# Antibody variants against Dictyostelium Ubc12

The target is the UBC core domain of the NEDD8-conjugating enzyme Ubc12 from Dictyostelium discoideum.

Target sequence: PAELRAQKDIDEMEVPTGCAVSFKDTNDILNFNLSITPTDGLYQSATFQFTINIPSTYPYDPPKVHCDTLVYHPNIDLEGHVCLNILRQDWMPVLNIGTVIFGLMTLFLEPNPDDPLNKDAAQLMIDNKKTFEANVRQSLRGGYI

Starting Fv, numbered sequentially along its heavy (H:) and light (L:) chains: VH: QVQLQESGPGLVKPSETLSLTCTVSGFSVITIQWHWVRQAPGKGLEWLGVIYFDGSTQYNTPFTSRLTISVDTSKNQFSLKLSSVTAADTAVYYCARGLIFMFDHWGQGTLVTVSS VL: EIVLTQSPDFQSVTPKEKVTITCRASQSVDSKLHWYQQKPDQSPKLLIKHASTSVSGIPSRFSGSGSGTDFTLTINSLEAEDAATYYCQQAKSLPLTFGQGTKLEIK

Predicted starting complex, target first:
Amino acid sequence: PAELRAQKDIDEMEVPTGCAVSFKDTNDILNFNLSITPTDGLYQSATFQFTINIPSTYPYDPPKVHCDTLVYHPNIDLEGHVCLNILRQDWMPVLNIGTVIFGLMTLFLEPNPDDPLNKDAAQLMIDNKKTFEANVRQSLRGGYI
Amino acid sequence: QVQLQESGPGLVKPSETLSLTCTVSGFSVITIQWHWVRQAPGKGLEWLGVIYFDGSTQYNTPFTSRLTISVDTSKNQFSLKLSSVTAADTAVYYCARGLIFMFDHWGQGTLVTVSS
Amino acid sequence: EIVLTQSPDFQSVTPKEKVTITCRASQSVDSKLHWYQQKPDQSPKLLIKHASTSVSGIPSRFSGSGSGTDFTLTINSLEAEDAATYYCQQAKSLPLTFGQGTKLEIK
């Protein structure tokens, strides 16, 4: 069942530098909080909060991920939905919670304009990378996205 | 290699505040959740509380009015303050790492004696 | 609050013998029960997790079984270094609680 597999994944995972997890409900390891503070790249040193929901069909279906922090990012929309291939078409049951956390960190290290949820951000990244980078920096200071 | 080390005064007077710090090395204190556990001399283990990465806490019921657990990310430490201590608070105090409430790493423990 | 009651409180044991320690919970903890070994003047060490799952670096002579309310820690061939106090701990609900401990001594 999903809880047994999630328990195994959590026992065996190594939380990457820059990531933090908490499980506040002893009876619910299928819902937890994740914080990502990227160690490099355009989003370095900013902190992003996520809510992770492990479905009852896990590991056959991937974890569901929501970004609770408003962020200017080509792969995260303004409603907190996240586009990451391993959460969708590339998910395989051999993957695990640790892999998902690593993949989410990688989105901040290597934003992907070719598979966008925020199409304006992705298009700007393609058309004018310097302006995209300036917008990212402004958004991290609390500007509008 | 994750290591935890408790530090603080070994002697505290009754009615004062017991204050301990756990220094974490080899792992970031903001990464998971951290616990304090104590053991009175010759007695069993008693869970005191937990602090989560967002700074929120949960305390064992008898301690809710006296216990404060906090984190200092700049020093990679988390701390315990227990106010209004009595002789009943004499114990070895352990800090522990416990994702999903299982204690996979423990500090060495530090004895705190409450005596007038 | 979930109360964990261990049995026995104390046992004097001959090397090479099989040792069984029980832990009974006042209500179901599913498999959210962990075992710790504490040698004199040392901190506890995680011995068995999730009732029956082995922990890396722990000798295979240690095993755990049970679910719900009744749990057992087994040492299949006791060694001298196993003289210690053993604790069960539940993670089903806050506050987290420990059993009162079982002290093993070598005859």

Every structure and binding outcome here comes from computation rather than experiment.

## Design 1: H:T31F, H:S56D and L:L94E

With H:T31F, H:S56D and L:L94E, predicted affinity decreases relative to the start, which remains the running best. The changes put an aromatic ring in CDR-H1 and acids in CDR-H2 and CDR-L3. Neither antibody is placed reliably on the target, so contacts cannot explain the difference.

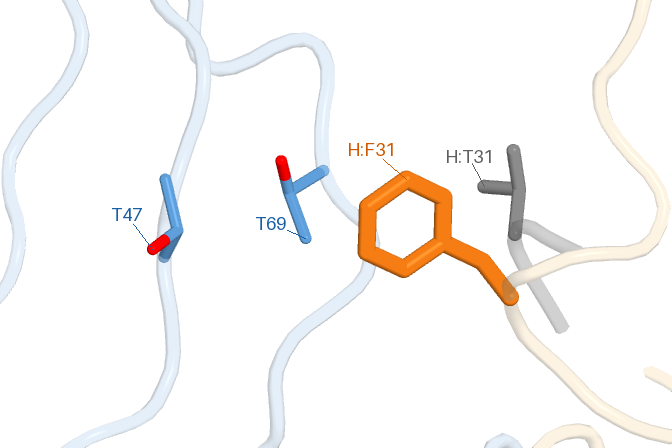
H:T31F near target T47 and T69, with the old binder overlaid on the new pose, the old side chain gray, the new one orange and target residues blue. Dashes in these pictures mark polar contacts in a single prediction; the description keeps to bonds found in a majority of the models.

## Design 2: H:F101G, L:K32R and L:H50A

Combining H:F101G, L:K32R and L:H50A decreases predicted affinity. CDR-H3 and CDR-L2 each lose a ring, while CDR-L1 keeps its positive charge. The binding mode stays uncertain, and no single change can be blamed.

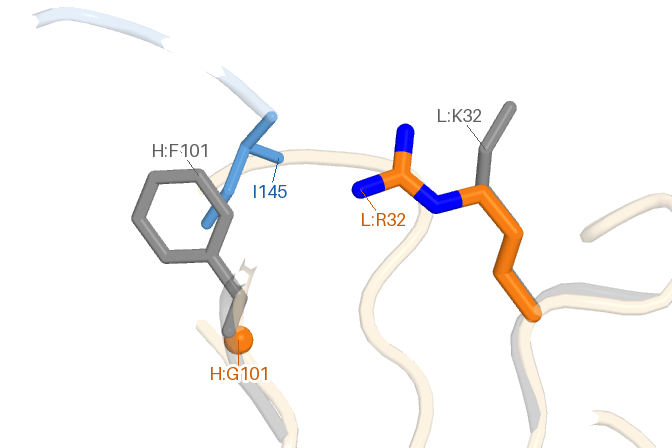
H:F101G and L:K32R with target I145, the old binder overlaid on the new pose.

## Design 3: H:F101L

Predicted affinity decreases with H:F101L alone. Leucine keeps this CDR-H3 position hydrophobic, so the ring's size or flatness may matter, though there is no dependable structure to check this against.

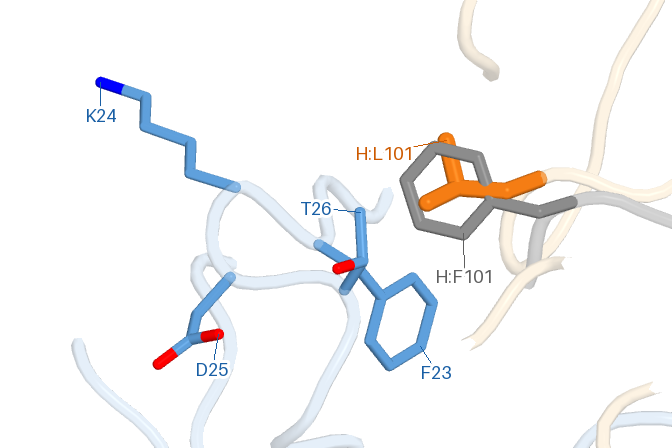
H:F101L beside target F23, K24, D25 and T26.

## Design 4: H:D54N

H:D54N, in CDR-H2, decreases predicted affinity. Asparagine has nearly the shape of aspartate but is neutral, which suggests that the charge is useful. The docking is too uncertain to identify a partner.

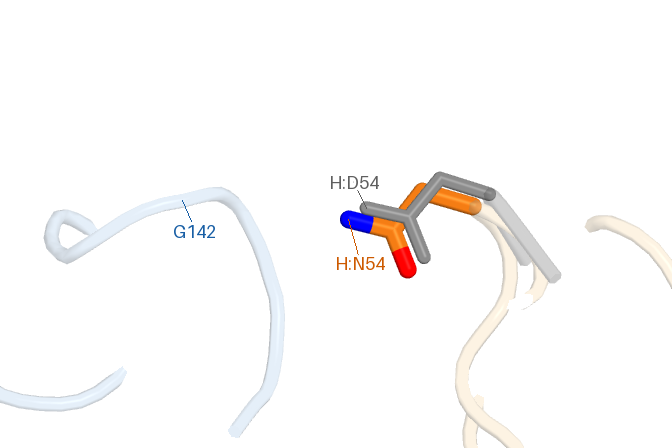
H:D54N near target G142, with the old binder superimposed on the new pose.

## Design 5: H:T31Y, H:I100G and L:S93T

When H:T31Y, H:I100G and L:S93T are made together, predicted affinity decreases. CDR-H1 gains bulk, CDR-H3 loses a hydrophobic side chain and CDR-L3 gains a methyl group. No trustworthy contacts show which of these matters.

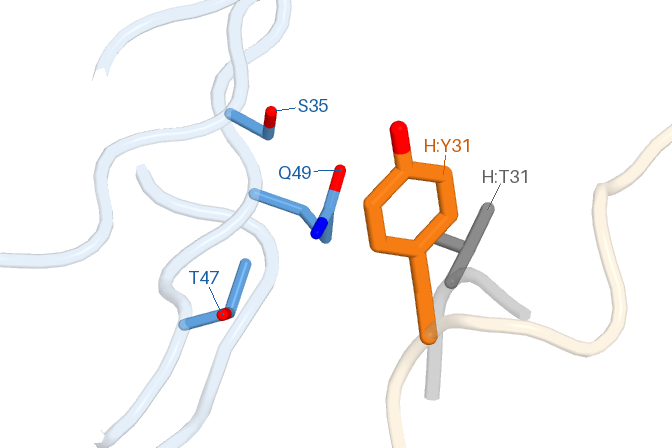
H:T31Y near target S35, T47 and Q49, with the old binder overlaid on the new pose.

## Design 6: H:T31F, H:I32M and L:L94Y

For H:T31F, H:I32M and L:L94Y, the result is a decrease in predicted affinity. Adding rings to CDR-H1 and CDR-L3 alongside a flexible methionine leaves the antibody's placement unresolved, and the cause of the loss is unclear.

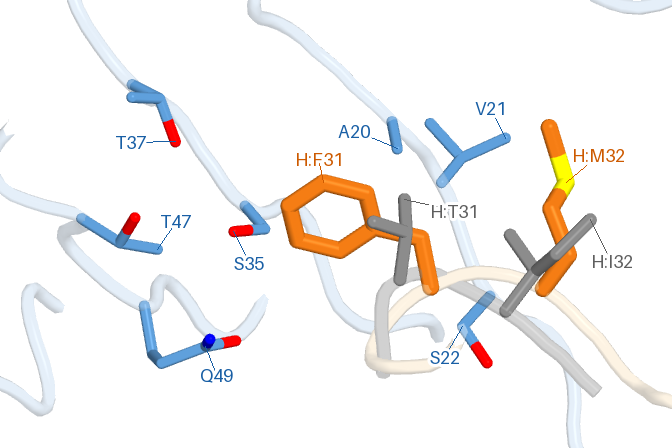
H:T31F and H:I32M near target A20, V21, S22 and S35, with the old binder superimposed on the new pose.

## Design 7: H:I100L

H:I100L leaves predicted affinity about the same. It moves a branch point in a CDR-H3 side chain while preserving its size and hydrophobic character. The pose remains uncertain, and the start is still the running best.

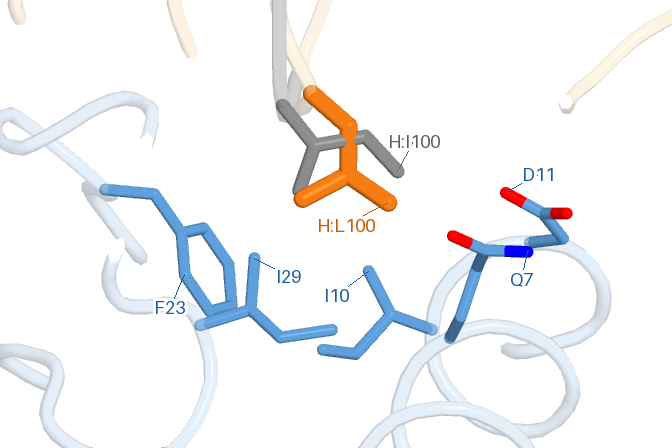
H:I100L among target Q7, I10, D11, F23 and I29.

## Design 8: H:Y52F, H:I100L and L:L94Y

With H:Y52F, H:I100L and L:L94Y, predicted affinity increases greatly. All three changes carry forward into the new running best, which has a well-defined modelled interface. In CDR-H2, H:F52 rests against target K24, and in CDR-H3, H:L100 meets the hydrophobic target I10. In CDR-L3, L:Y94 hydrogen-bonds to the backbone of target K24 and lies against target T26.

Phenylalanine plausibly suits the hydrocarbon stem of lysine, and tyrosine offers a hydroxyl that leucine lacks. Still, the credit belongs to the combination: H:I100L is neutral alone, L:L94Y also appears in the unfavorable design 6, and H:Y52F is not tested separately.

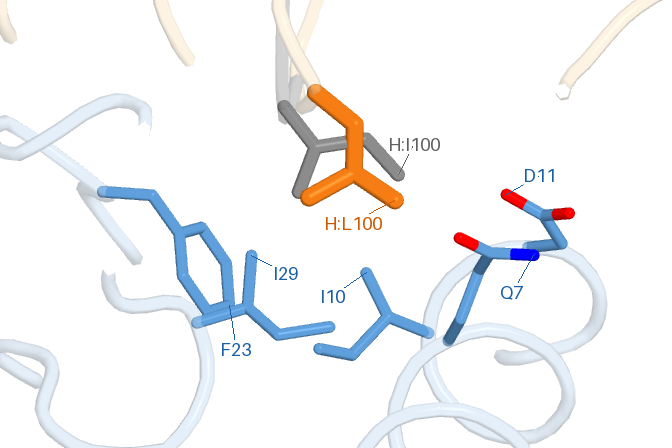
H:I100L with target Q7, I10, D11, F23 and I29 around it.

## Design 9: H:T31V

H:T31V sharply decreases predicted affinity. In the running best, this CDR-H1 threonine touches target V15, and its backbone hydrogen-bonds to the backbone of target V21. With valine, the antibody no longer docks convincingly.

Valine is similar in size and could in principle preserve both interactions, so the contacts do not explain such a large loss. Threonine's hydroxyl may help the loop adopt the shape needed for backbone pairing. The earlier aromatic replacements are consistent with a need for something small and polar, although they come with other changes.

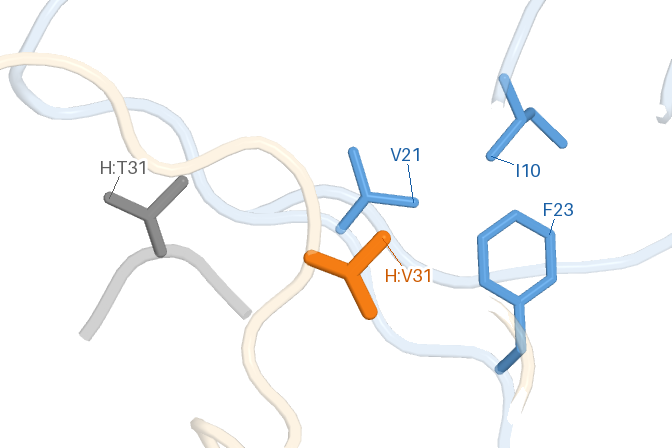
H:T31V near target I10, V21 and F23, with the old binder overlaid on the new pose.

## Design 10: H:I30N

Predicted affinity increases with H:I30N, which joins the running best. Isoleucine at this CDR-H1 position only grazes target A20, and asparagine merely brushes target C19 and A20. Such marginal contacts do not account for the gain. One possibility is that a polar side chain better suits the edge of the interface.

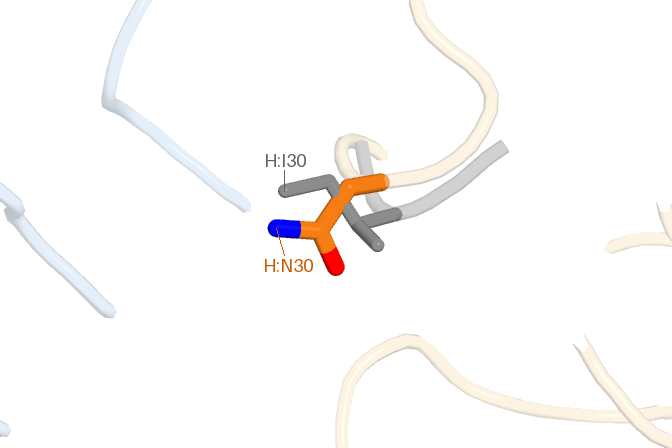
H:I30N, with no target residue close enough to be drawn.

## Design 11: H:D54E, L:K49N and L:Y94D

Together, H:D54E, L:K49N and L:Y94D bring a large decrease in predicted affinity. Beforehand, H:D54 forms a salt bridge with target K24, the framework residue L:K49 forms one with target D11, and L:Y94 engages target K24 and T26. Afterwards, the pose is unreliable.

Glutamate keeps the charge but extends its reach, asparagine cannot form a salt bridge, and aspartate lacks tyrosine's ring and hydrogen-bond donor. Any of these could contribute.

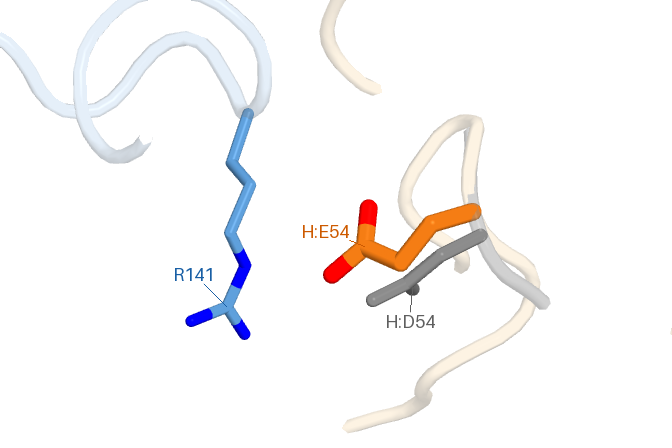
H:D54E near target R141, with the old binder superimposed on the new pose.

## Design 12: H:Q33E

The single change H:Q33E decreases predicted affinity steeply. Glutamine in CDR-H1 hydrogen-bonds to the backbone of target F23, whereas the glutamate variant has no clear binding mode. The shapes are almost identical, but glutamate cannot normally donate a side-chain hydrogen bond. Losing that donor, or placing a charge against the target backbone, is the likely cost.

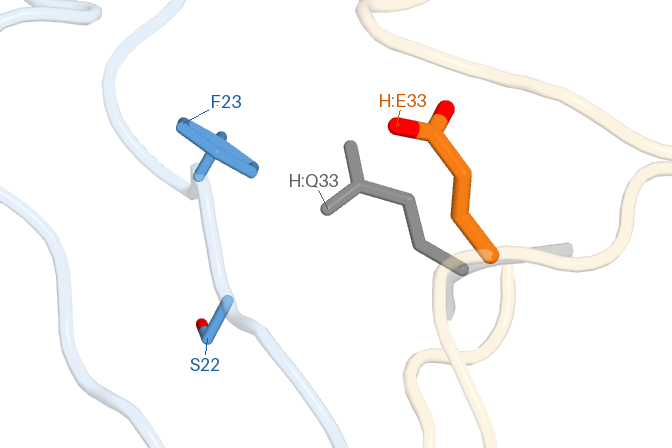
H:Q33E beside target S22 and F23.

## Design 13: H:T31M, H:F101R and L:K49E

Predicted affinity decreases greatly with H:T31M, H:F101R and L:K49E. In the running best, H:T31 pairs with target V21, H:F101 lies across target F23, K24 and T26, and L:K49 bridges to target D11. The variant cannot be positioned with confidence.

Methionine may crowd the backbone pairing, arginine could repel target K24, and glutamate could repel target D11. Their effects cannot be separated, although design 3 also points to a preference for the H:F101 ring.

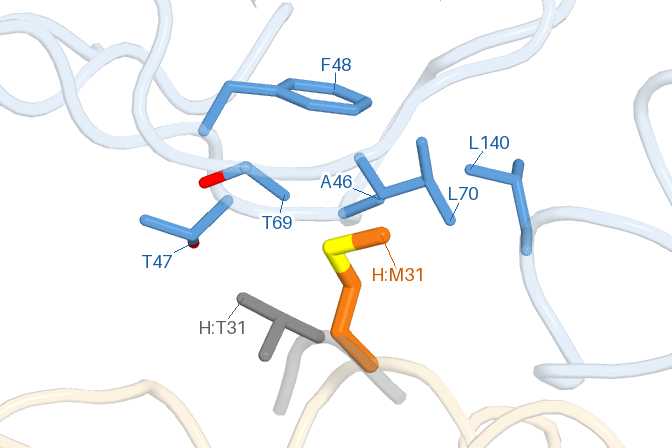
H:T31M near target T47, F48, T69 and L70, with the old binder overlaid on the new pose.

## Design 14: H:D54Y, H:S56W and L:H50Q

Making H:D54Y, H:S56W and L:H50Q strongly decreases predicted affinity. Before the changes, H:D54 and H:S56 hold target K24 through a salt bridge and a hydrogen bond. In CDR-L2, L:H50 hydrogen-bonds to target Q7 and D11 and leans against that glutamine.

No dependable pose remains. Large aromatics probably suit the lysine's charged tip poorly, and glutamine may not reproduce histidine's geometry. Every design replacing H:D54 fares worse, suggesting that both charge and length matter, though only H:D54N is tested alone.

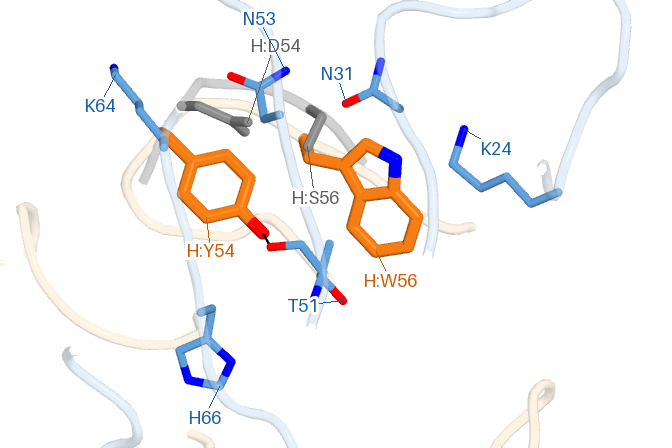
H:D54Y and H:S56W near target K24, N31, T51 and N53, with the old binder superimposed on the new pose.

## Design 15: L:A91S

After L:A91S, predicted affinity is essentially unchanged, and the running best keeps alanine. Either residue at this CDR-L3 position only skims target T26, and the added hydroxyl gains no hydrogen bond to the target. Elsewhere, H:T31 loses its contact with target V15 without an evident net cost.

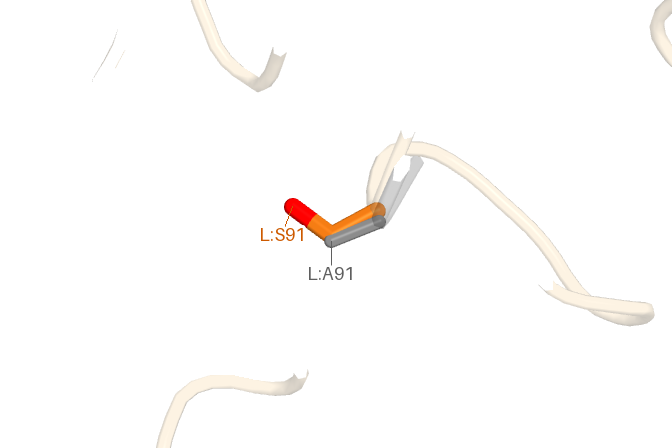
L:A91S, with no target residue near enough to show.

## Design 16: H:F53Y

H:F53Y increases predicted affinity and is kept. Phenylalanine in CDR-H2 already covers target A20, V21, S22 and S35, all in strands. Tyrosine preserves that footprint, adds contact with target N33 and hydrogen-bonds to target Q49. The gain probably comes from retaining the ring's packing while placing a hydroxyl within reach of a polar partner.

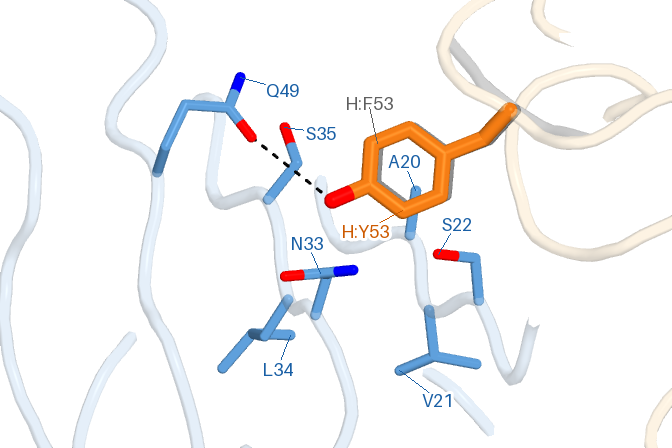
H:F53Y against target A20, V21, S22, N33, S35 and Q49.

## The overall best and what this target wants

Design 16 is the overall best, with predicted affinity far above that of the start. It carries H:I30N, H:Y52F, H:F53Y, H:I100L and L:L94Y.

Final sequence: VH: QVQLQESGPGLVKPSETLSLTCTVSGFSVNTIQWHWVRQAPGKGLEWLGVIFYDGSTQYNTPFTSRLTISVDTSKNQFSLKLSSVTAADTAVYYCARGLLFMFDHWGQGTLVTVSS VL: EIVLTQSPDFQSVTPKEKVTITCRASQSVDSKLHWYQQKPDQSPKLLIKHASTSVSGIPSRFSGSGSGTDFTLTINSLEAEDAATYYCQQAKSYPLTFGQGTKLEIK

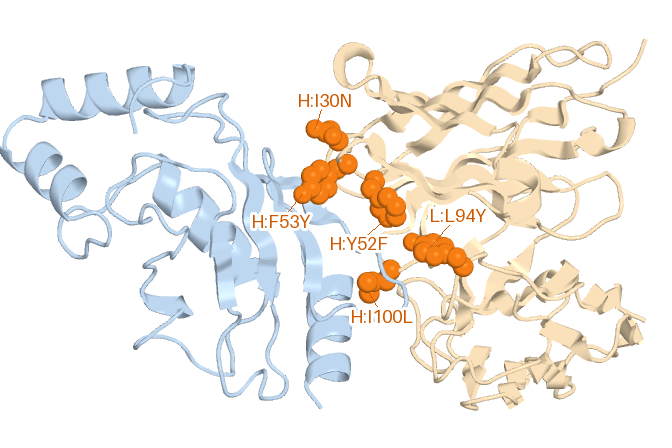
The whole final complex, with the target pale blue, the binder pale orange and side chains that differ from the start as orange spheres.

The predictions favor a binder that hydrogen-bonds along the target backbone, with H:T31 at target V21, H:Q33 at target F23 and L:Y94 at target K24. Around that lysine, they favor the short acid H:D54, the small polar H:S56 and the ring of H:F52. On the neighboring strands, H:Y53 combines aromatic packing with a hydrogen bond, while asparagine is preferred to isoleucine at the peripheral H:30.

CDR-H3 supplies the hydrophobic center: H:L99 and H:L100 together cover target I10, V21, F23 and I29, with the aromatic H:F101 alongside. The light chain complements the target's helical residues, with L:K32 bridging to target E3, L:K49 to target D11, and L:H50 hydrogen-bonding to target Q7 and D11. L:K92 adds hydrogen bonds to the loop at target T26 and N27. Several of these roles rest on modelled contacts rather than isolated changes.

The predictions argue against removing or reversing the paired charges, crowding the polar partners of target K24, or giving up the H:F101 ring. They also discourage assuming that a similar side chain is safe, since H:T31V and H:Q33E barely alter shape yet each sharply decreases predicted affinity.